# Side-chain requirements of a minibinder against avian beta-microseminoprotein

The target chain, avian beta-microseminoprotein, begins with a tyrosine, a residue that combines a broad aromatic ring, a hydroxyl group and the amino terminus in one place. The binder is a 92-residue miniprotein with a short opening strand followed by helices.

Target sequence: YCFQKINRPGESDEGCILDGKLYPFGEISRTENCYRCSCSRDAMRCCTLFHTPVGYNKEKCKVVFNKESCNYDVVQKDDPSKECFVYSRV

Starting binder sequence: GEIIYILDKESIEERIEENNLSDEQIIFFLFKEILFAHYKEEIPLLDEEIVDLIEEIIKKNKEFVKKVKKLSLEEQIKEIDENLKKIVKELQ

All structures and binding changes described here come from computational prediction, and none has been measured. Each mutant is built on the best design so far and compared with it.

## 1. Q25L+F36Y

Two substitutions in the binder's second helix replace a polar glutamine with leucine and add a hydroxyl to a phenylalanine. The starting design cannot be placed reliably on the target, so neither original residue has assignable contacts.

Predicted affinity rises sharply, and both substitutions are carried forward. L25 lies against target Y87, and Y36 against target Y1. Either contact could help settle the binder by covering an aromatic ring, but this mutant cannot separate their contributions.

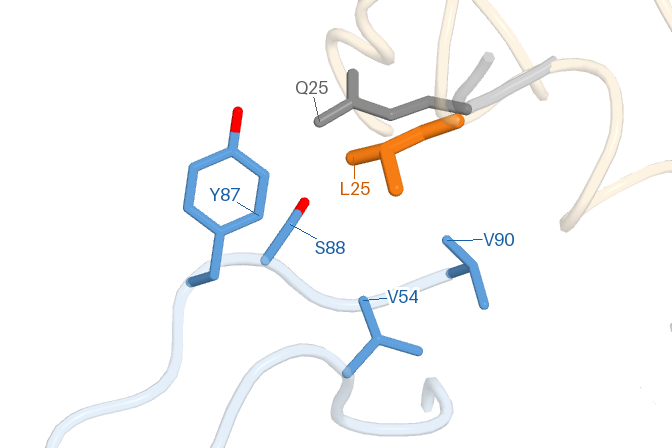
Q25L, with the old binder overlaid on the new pose, showing the old side chain in gray, the new one in orange, and target V54, Y87, S88 and V90 in blue. Here and below, any dashes link polar atoms that lie close in one sampled model; the text counts only contacts that most of the models share.

## 2. I4L

Binder I4, in the opening strand, becomes its isomer leucine. The isoleucine shares a backbone hydrogen bond with target Q4 and rests against target I6.

The mutant is predicted to bind worse, so I4 stays. Leucine preserves the hydrogen bond but loses the contact with target I6. The beta-branched shape of isoleucine probably suits both the strand conformation and this nonpolar neighbour.

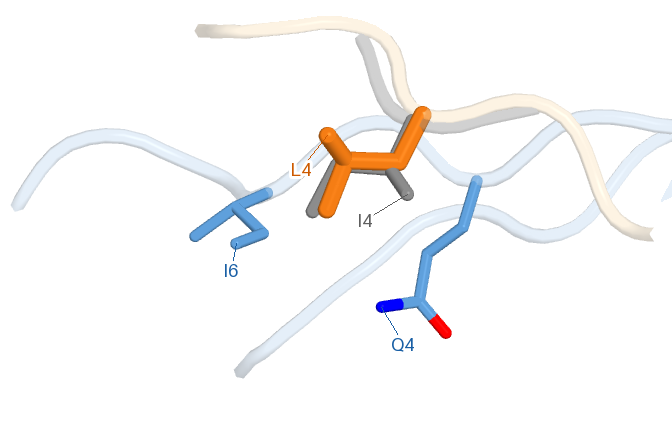
I4L beside target Q4 and I6.

## 3. E2H

Histidine replaces binder E2, a loop residue whose backbone hydrogen-bonds to that of target I6.

The modelled interface deteriorates, and E2 is retained. The backbone bond survives, but farther away binder K32 leaves target T52 and V90, and binder E33 loses its hydrogen bond to target Y1. The binder may sit differently as a whole, although the local contacts do not explain why.

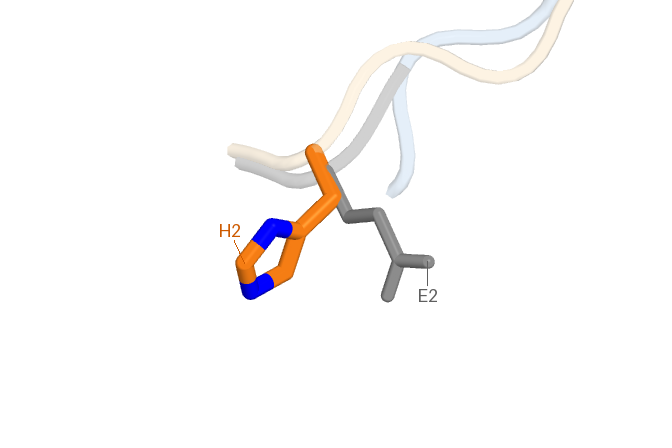
E2H, with no target residue near enough to be drawn.

## 4. E33M

In the second helix, binder E33 touches target Y1 and hydrogen-bonds to its backbone. This mutant puts an uncharged methionine in its place.

The substitution is predicted to be severely damaging and is discarded. M33 still touches Y1, but the hydrogen bond is gone, as is a salt bridge from binder D52 to target K58. Binder D8 gains a salt bridge with target R45, while binder R15 approaches the similarly charged target R36. The likely lesson is that the target's amino terminus favors a carboxylate partner over packing alone.

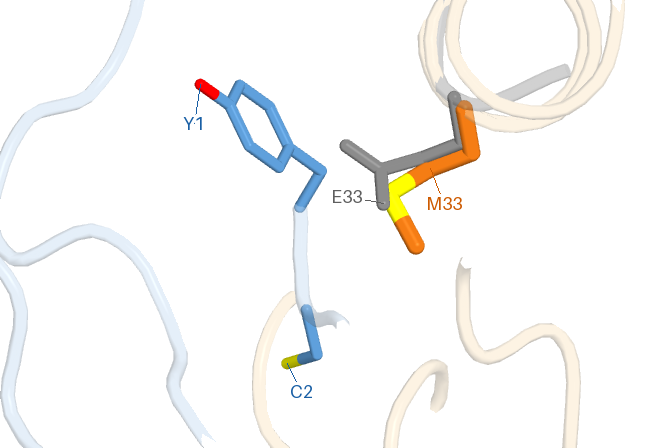
E33M next to target Y1 and C2.

## 5. F29M

Binder F29, which rests on target V90 from the second helix, is exchanged for methionine.

The change is predicted to be tolerated, without an advantage that would displace F29. M29 keeps the V90 contact, suggesting that a flexible nonpolar chain can stand in for the ring. At target H51, binder R15 takes over hydrogen bonding from binder N19.

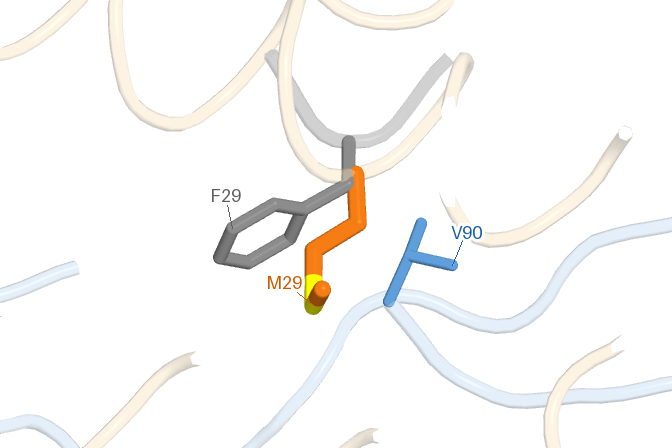
F29M against target V90.

## 6. E48K

This substitution reverses the charge of binder E48, a third-helix residue that only grazes target V63.

Predicted affinity is essentially unchanged, and E48 remains. K48 makes no lasting contact, consistent with a peripheral position. The salt bridge between binder D52 and target K58 disappears at no evident net cost.

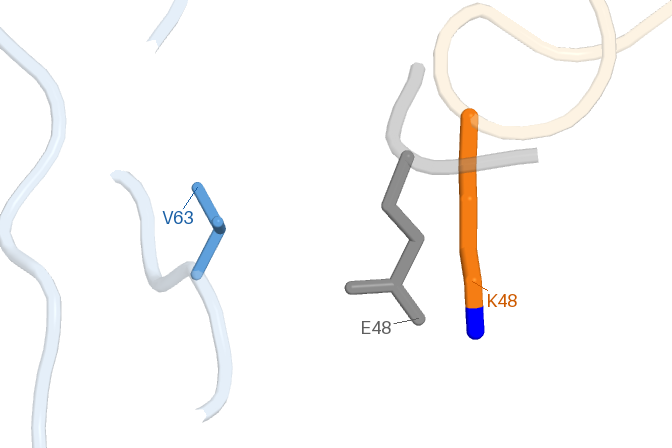
E48K near target V63.

## 7. L21Y

Tyrosine replaces binder L21, a loop residue in contact with the target's last residue, V90.

The substitution is expected to enhance affinity and joins the best design so far. Y21 keeps the V90 contact and hydrogen-bonds to target H51, which binder N19 releases. Binder R15 also engages H51 and the backbone of V90. The benefit may come from this rearranged polar network as much as from the tyrosine itself.

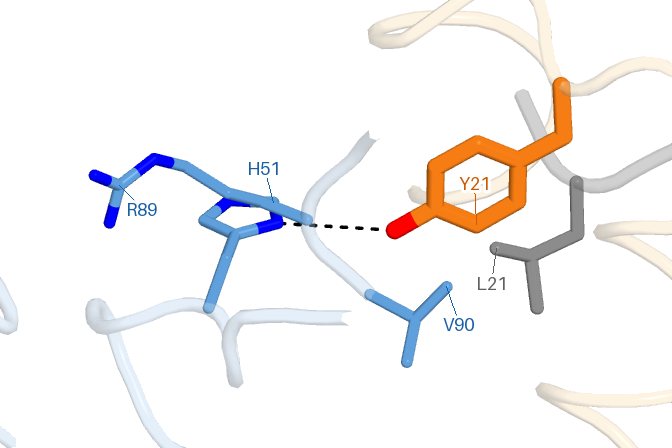
L21Y with target H51, R89 and V90.

## 8. S11F

Binder S11, in the first helix, makes only glancing contact with target C2 and C47. Here it becomes phenylalanine.

The modelled interface improves greatly, and F11 is carried forward. Its ring lies against target Y1, C2 and C47, while binder D8 gains contact with C2 and binder E33 with Y1. A large hydrophobic side chain probably covers a nonpolar patch that serine leaves exposed.

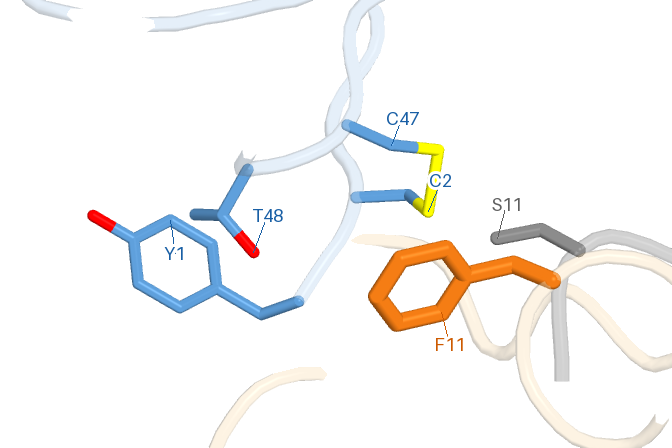
S11F among target Y1, C2, C47 and T48.

## 9. L25Q

Binder L25, now lying against target S88 and V90, returns to the original glutamine.

The mutant is predicted to bind about equally well, and L25 is kept. Q25 still touches V90 and forms a hydrogen bond with S88, so this site appears to accept polar and nonpolar partners alike. That hints that F36Y matters more in the first mutant, although the intervening substitutions make the comparison indirect.

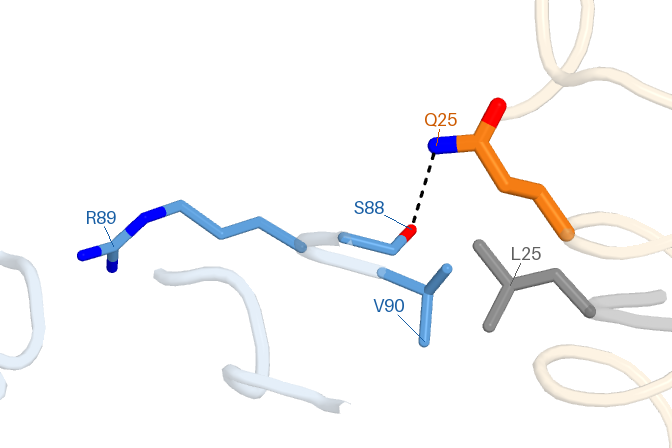
L25Q beside target S88, R89 and V90.

## 10. R15K+K85E

Binder R15, in the first helix, becomes lysine, and K85, in the fifth, becomes glutamate. R15 hydrogen-bonds to the backbones of target T48, F50 and V90, and both touches and hydrogen-bonds to target H51. K85 has no stable contact.

Predicted affinity falls, and neither substitution is adopted. K15 merely brushes T48 and H51, and E85 stays off the target. Losing arginine's guanidinium group, which can donate hydrogen bonds in several directions, is the likelier cause, though an effect of K85E cannot be excluded.

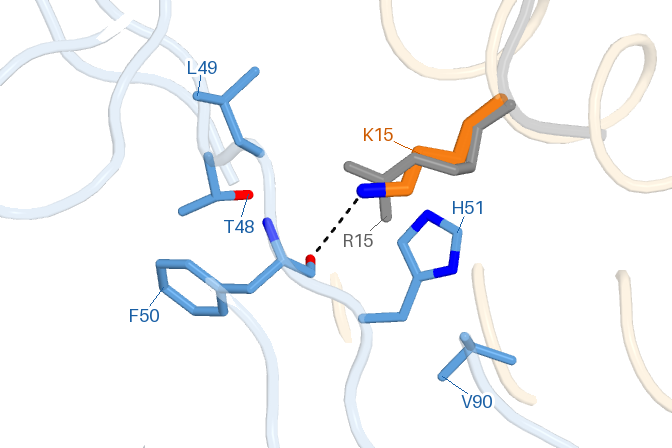
R15K with target T48, L49, F50, H51 and V90.

## 11. F11D

Aspartate replaces binder F11, whose ring meets target Y1, C2 and C47.

This change is expected to reduce affinity, so F11 stays. D11 touches both cysteines and forms a salt bridge with target R36, but it no longer reaches Y1, and binder R15 stops packing against target H51. As with serine, a small polar group seems a poorer match for this patch than a ring, even with a charged partner available.

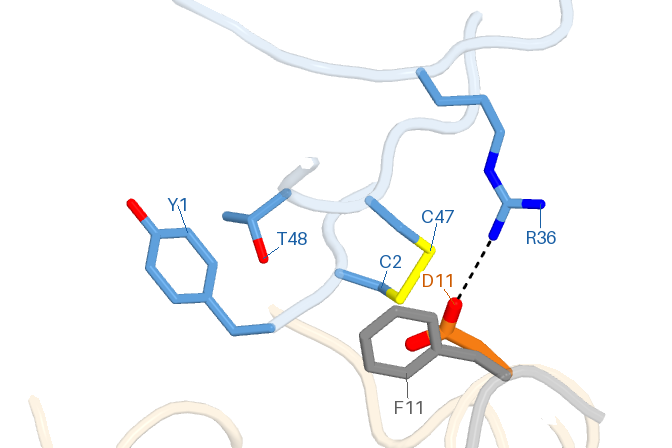
F11D among target Y1, C2, R36, C47 and T48.

## 12. I6F+E41P

Binder I6, just beyond the opening strand, becomes phenylalanine, and E41, in the second helix, becomes proline. The isoleucine pairs its backbone with target C2 and contacts target F3 and R45, whereas E41 has no persistent partner on the target.

Together they are predicted to be tolerated, and the best design so far is unchanged. F6 maintains the backbone bond and lies against target C2, F3 and Q4, while P41 remains out of contact. Binder D8 loses its salt bridge, and binder F11 and E33 lose their packing with target Y1, so gains and losses may cancel.

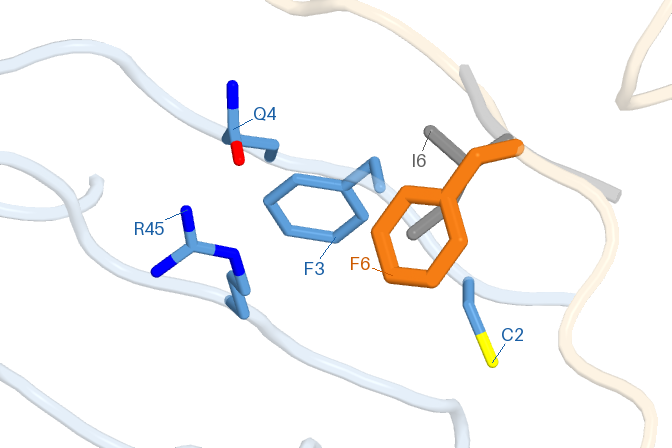
I6F alongside target C2, F3, Q4 and R45.

## 13. V51F

In the third helix, binder V51 scarcely reaches target T52 and P53. This mutant enlarges it to phenylalanine.

Predicted affinity holds about level, and V51 is retained. F51 settles against target T52, P53 and Y72, but binder I6 and D8 lose their interactions with target R45, and binder F11 leaves target Y1. Closer packing on one side of the interface may be paid for on the other.

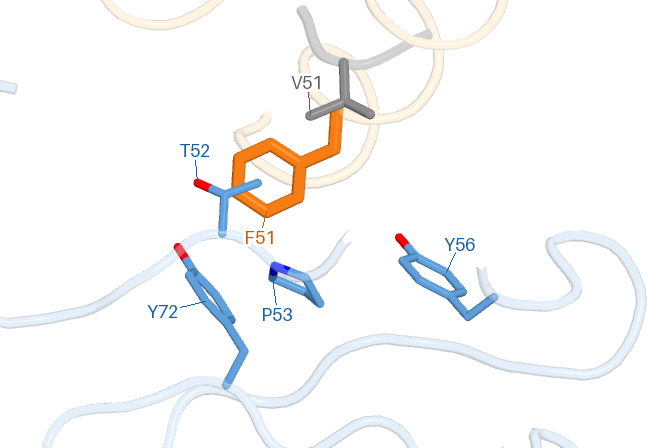
V51F facing target T52, P53, Y56 and Y72.

## 14. Y21L

Binder Y21, whose steady contact at this stage is target V90, reverts to leucine.

The modelled interface is about as good as before, and Y21 stays in the design. L21 also touches V90, while binder R15 gains packing there and loses its hydrogen bond to target H51. Tyrosine's earlier advantage thus seems to depend on context, perhaps mattering less once F11 is present.

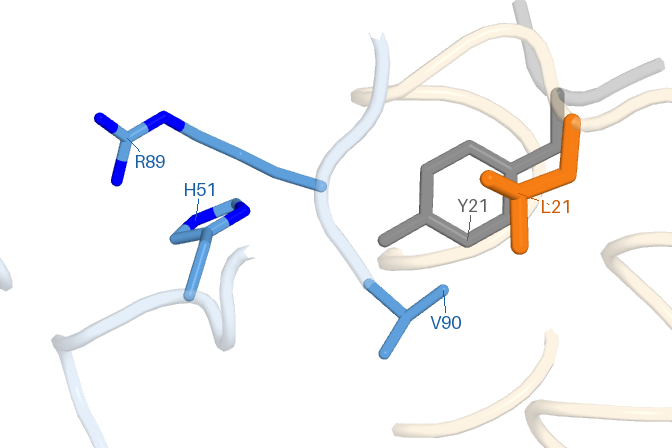
Y21L with target H51, R89 and V90.

## 15. L25F

Phenylalanine takes the place of binder L25, which contacts target S88 and V90.

The substitution is predicted to be neutral and is not carried forward. F25 keeps both contacts and extends to target V54 and Y87, while binder K32 trades target T52 for the backbone of V90. Since glutamine, leucine and phenylalanine fare alike, packing here probably does not limit predicted affinity.

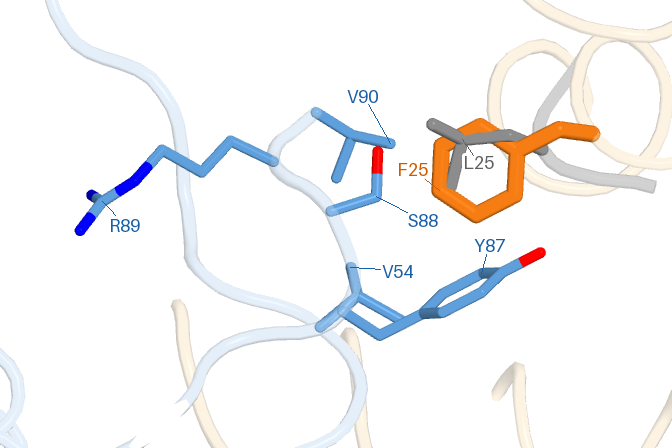
L25F among target V54, Y87, S88, R89 and V90.

## 16. I6E+E14I

Binder I6 becomes glutamate, and E14, in the first helix, becomes isoleucine. The former bonds to the backbone of target C2 and touches target F3 and R45; the latter only skims target R36.

Predicted affinity falls steeply, and both substitutions are dropped. Neither new residue holds a contact, and the backbone bond to C2 is lost. Binder L25 and K32 also part from target V90 and T52, respectively. A charge beside the ring of F3 plausibly disrupts the backbone pairing that isoleucine and phenylalanine both support, but E14I may share responsibility.

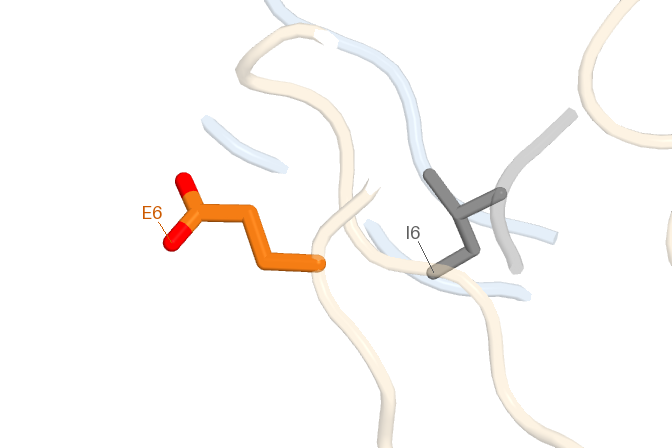
I6E, with the old binder overlaid on the new pose and no target residue near enough to be drawn.

## The best design and what the predictions favor

The best design overall is S11F+L21Y+Q25L+F36Y, reached in mutant 8. It is predicted to bind far better than the starting design, and its interface is modelled with confidence.

Final binder sequence: GEIIYILDKEFIEERIEENNYSDELIIFFLFKEILYAHYKEEIPLLDEEIVDLIEEIIKKNKEFVKKVKKLSLEEQIKEIDENLKKIVKELQ

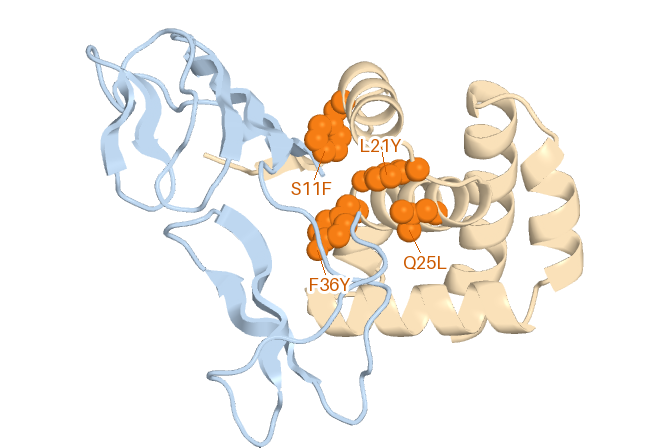
The whole final complex, with the target in pale blue, the binder in pale orange, and side chains that differ from the start as orange spheres.

The predictions favor a binder that pairs with the target's first strand and surrounds its amino terminus. Binder I4 and I6 supply backbone hydrogen bonds to target Q4 and C2. Position 4 prefers isoleucine to leucine, and position 6 appears to need a hydrophobic side chain, although it is varied only in double mutants. Around target Y1, the favored arrangement is an aromatic ring at binder position 11, a hydrogen-bonding carboxylate at 33 and probably tyrosine at 36.

Near the target's other terminus, arginine at binder position 15 appears suited to linking the T48 to H51 loop with the backbone of V90. Binder positions 21, 25 and 29 gather around V90 and are more permissive, accepting tyrosine or leucine at 21, glutamine, leucine or phenylalanine at 25, and phenylalanine or methionine at 29.

Extra bulk at binder positions 25 or 51 and charge reversal at 48 bring no predicted gain. The predictions argue against histidine at 2, leucine at 4, small polar residues at 11 and methionine at 33 and, with less certainty, against glutamate at 6 and lysine at 15.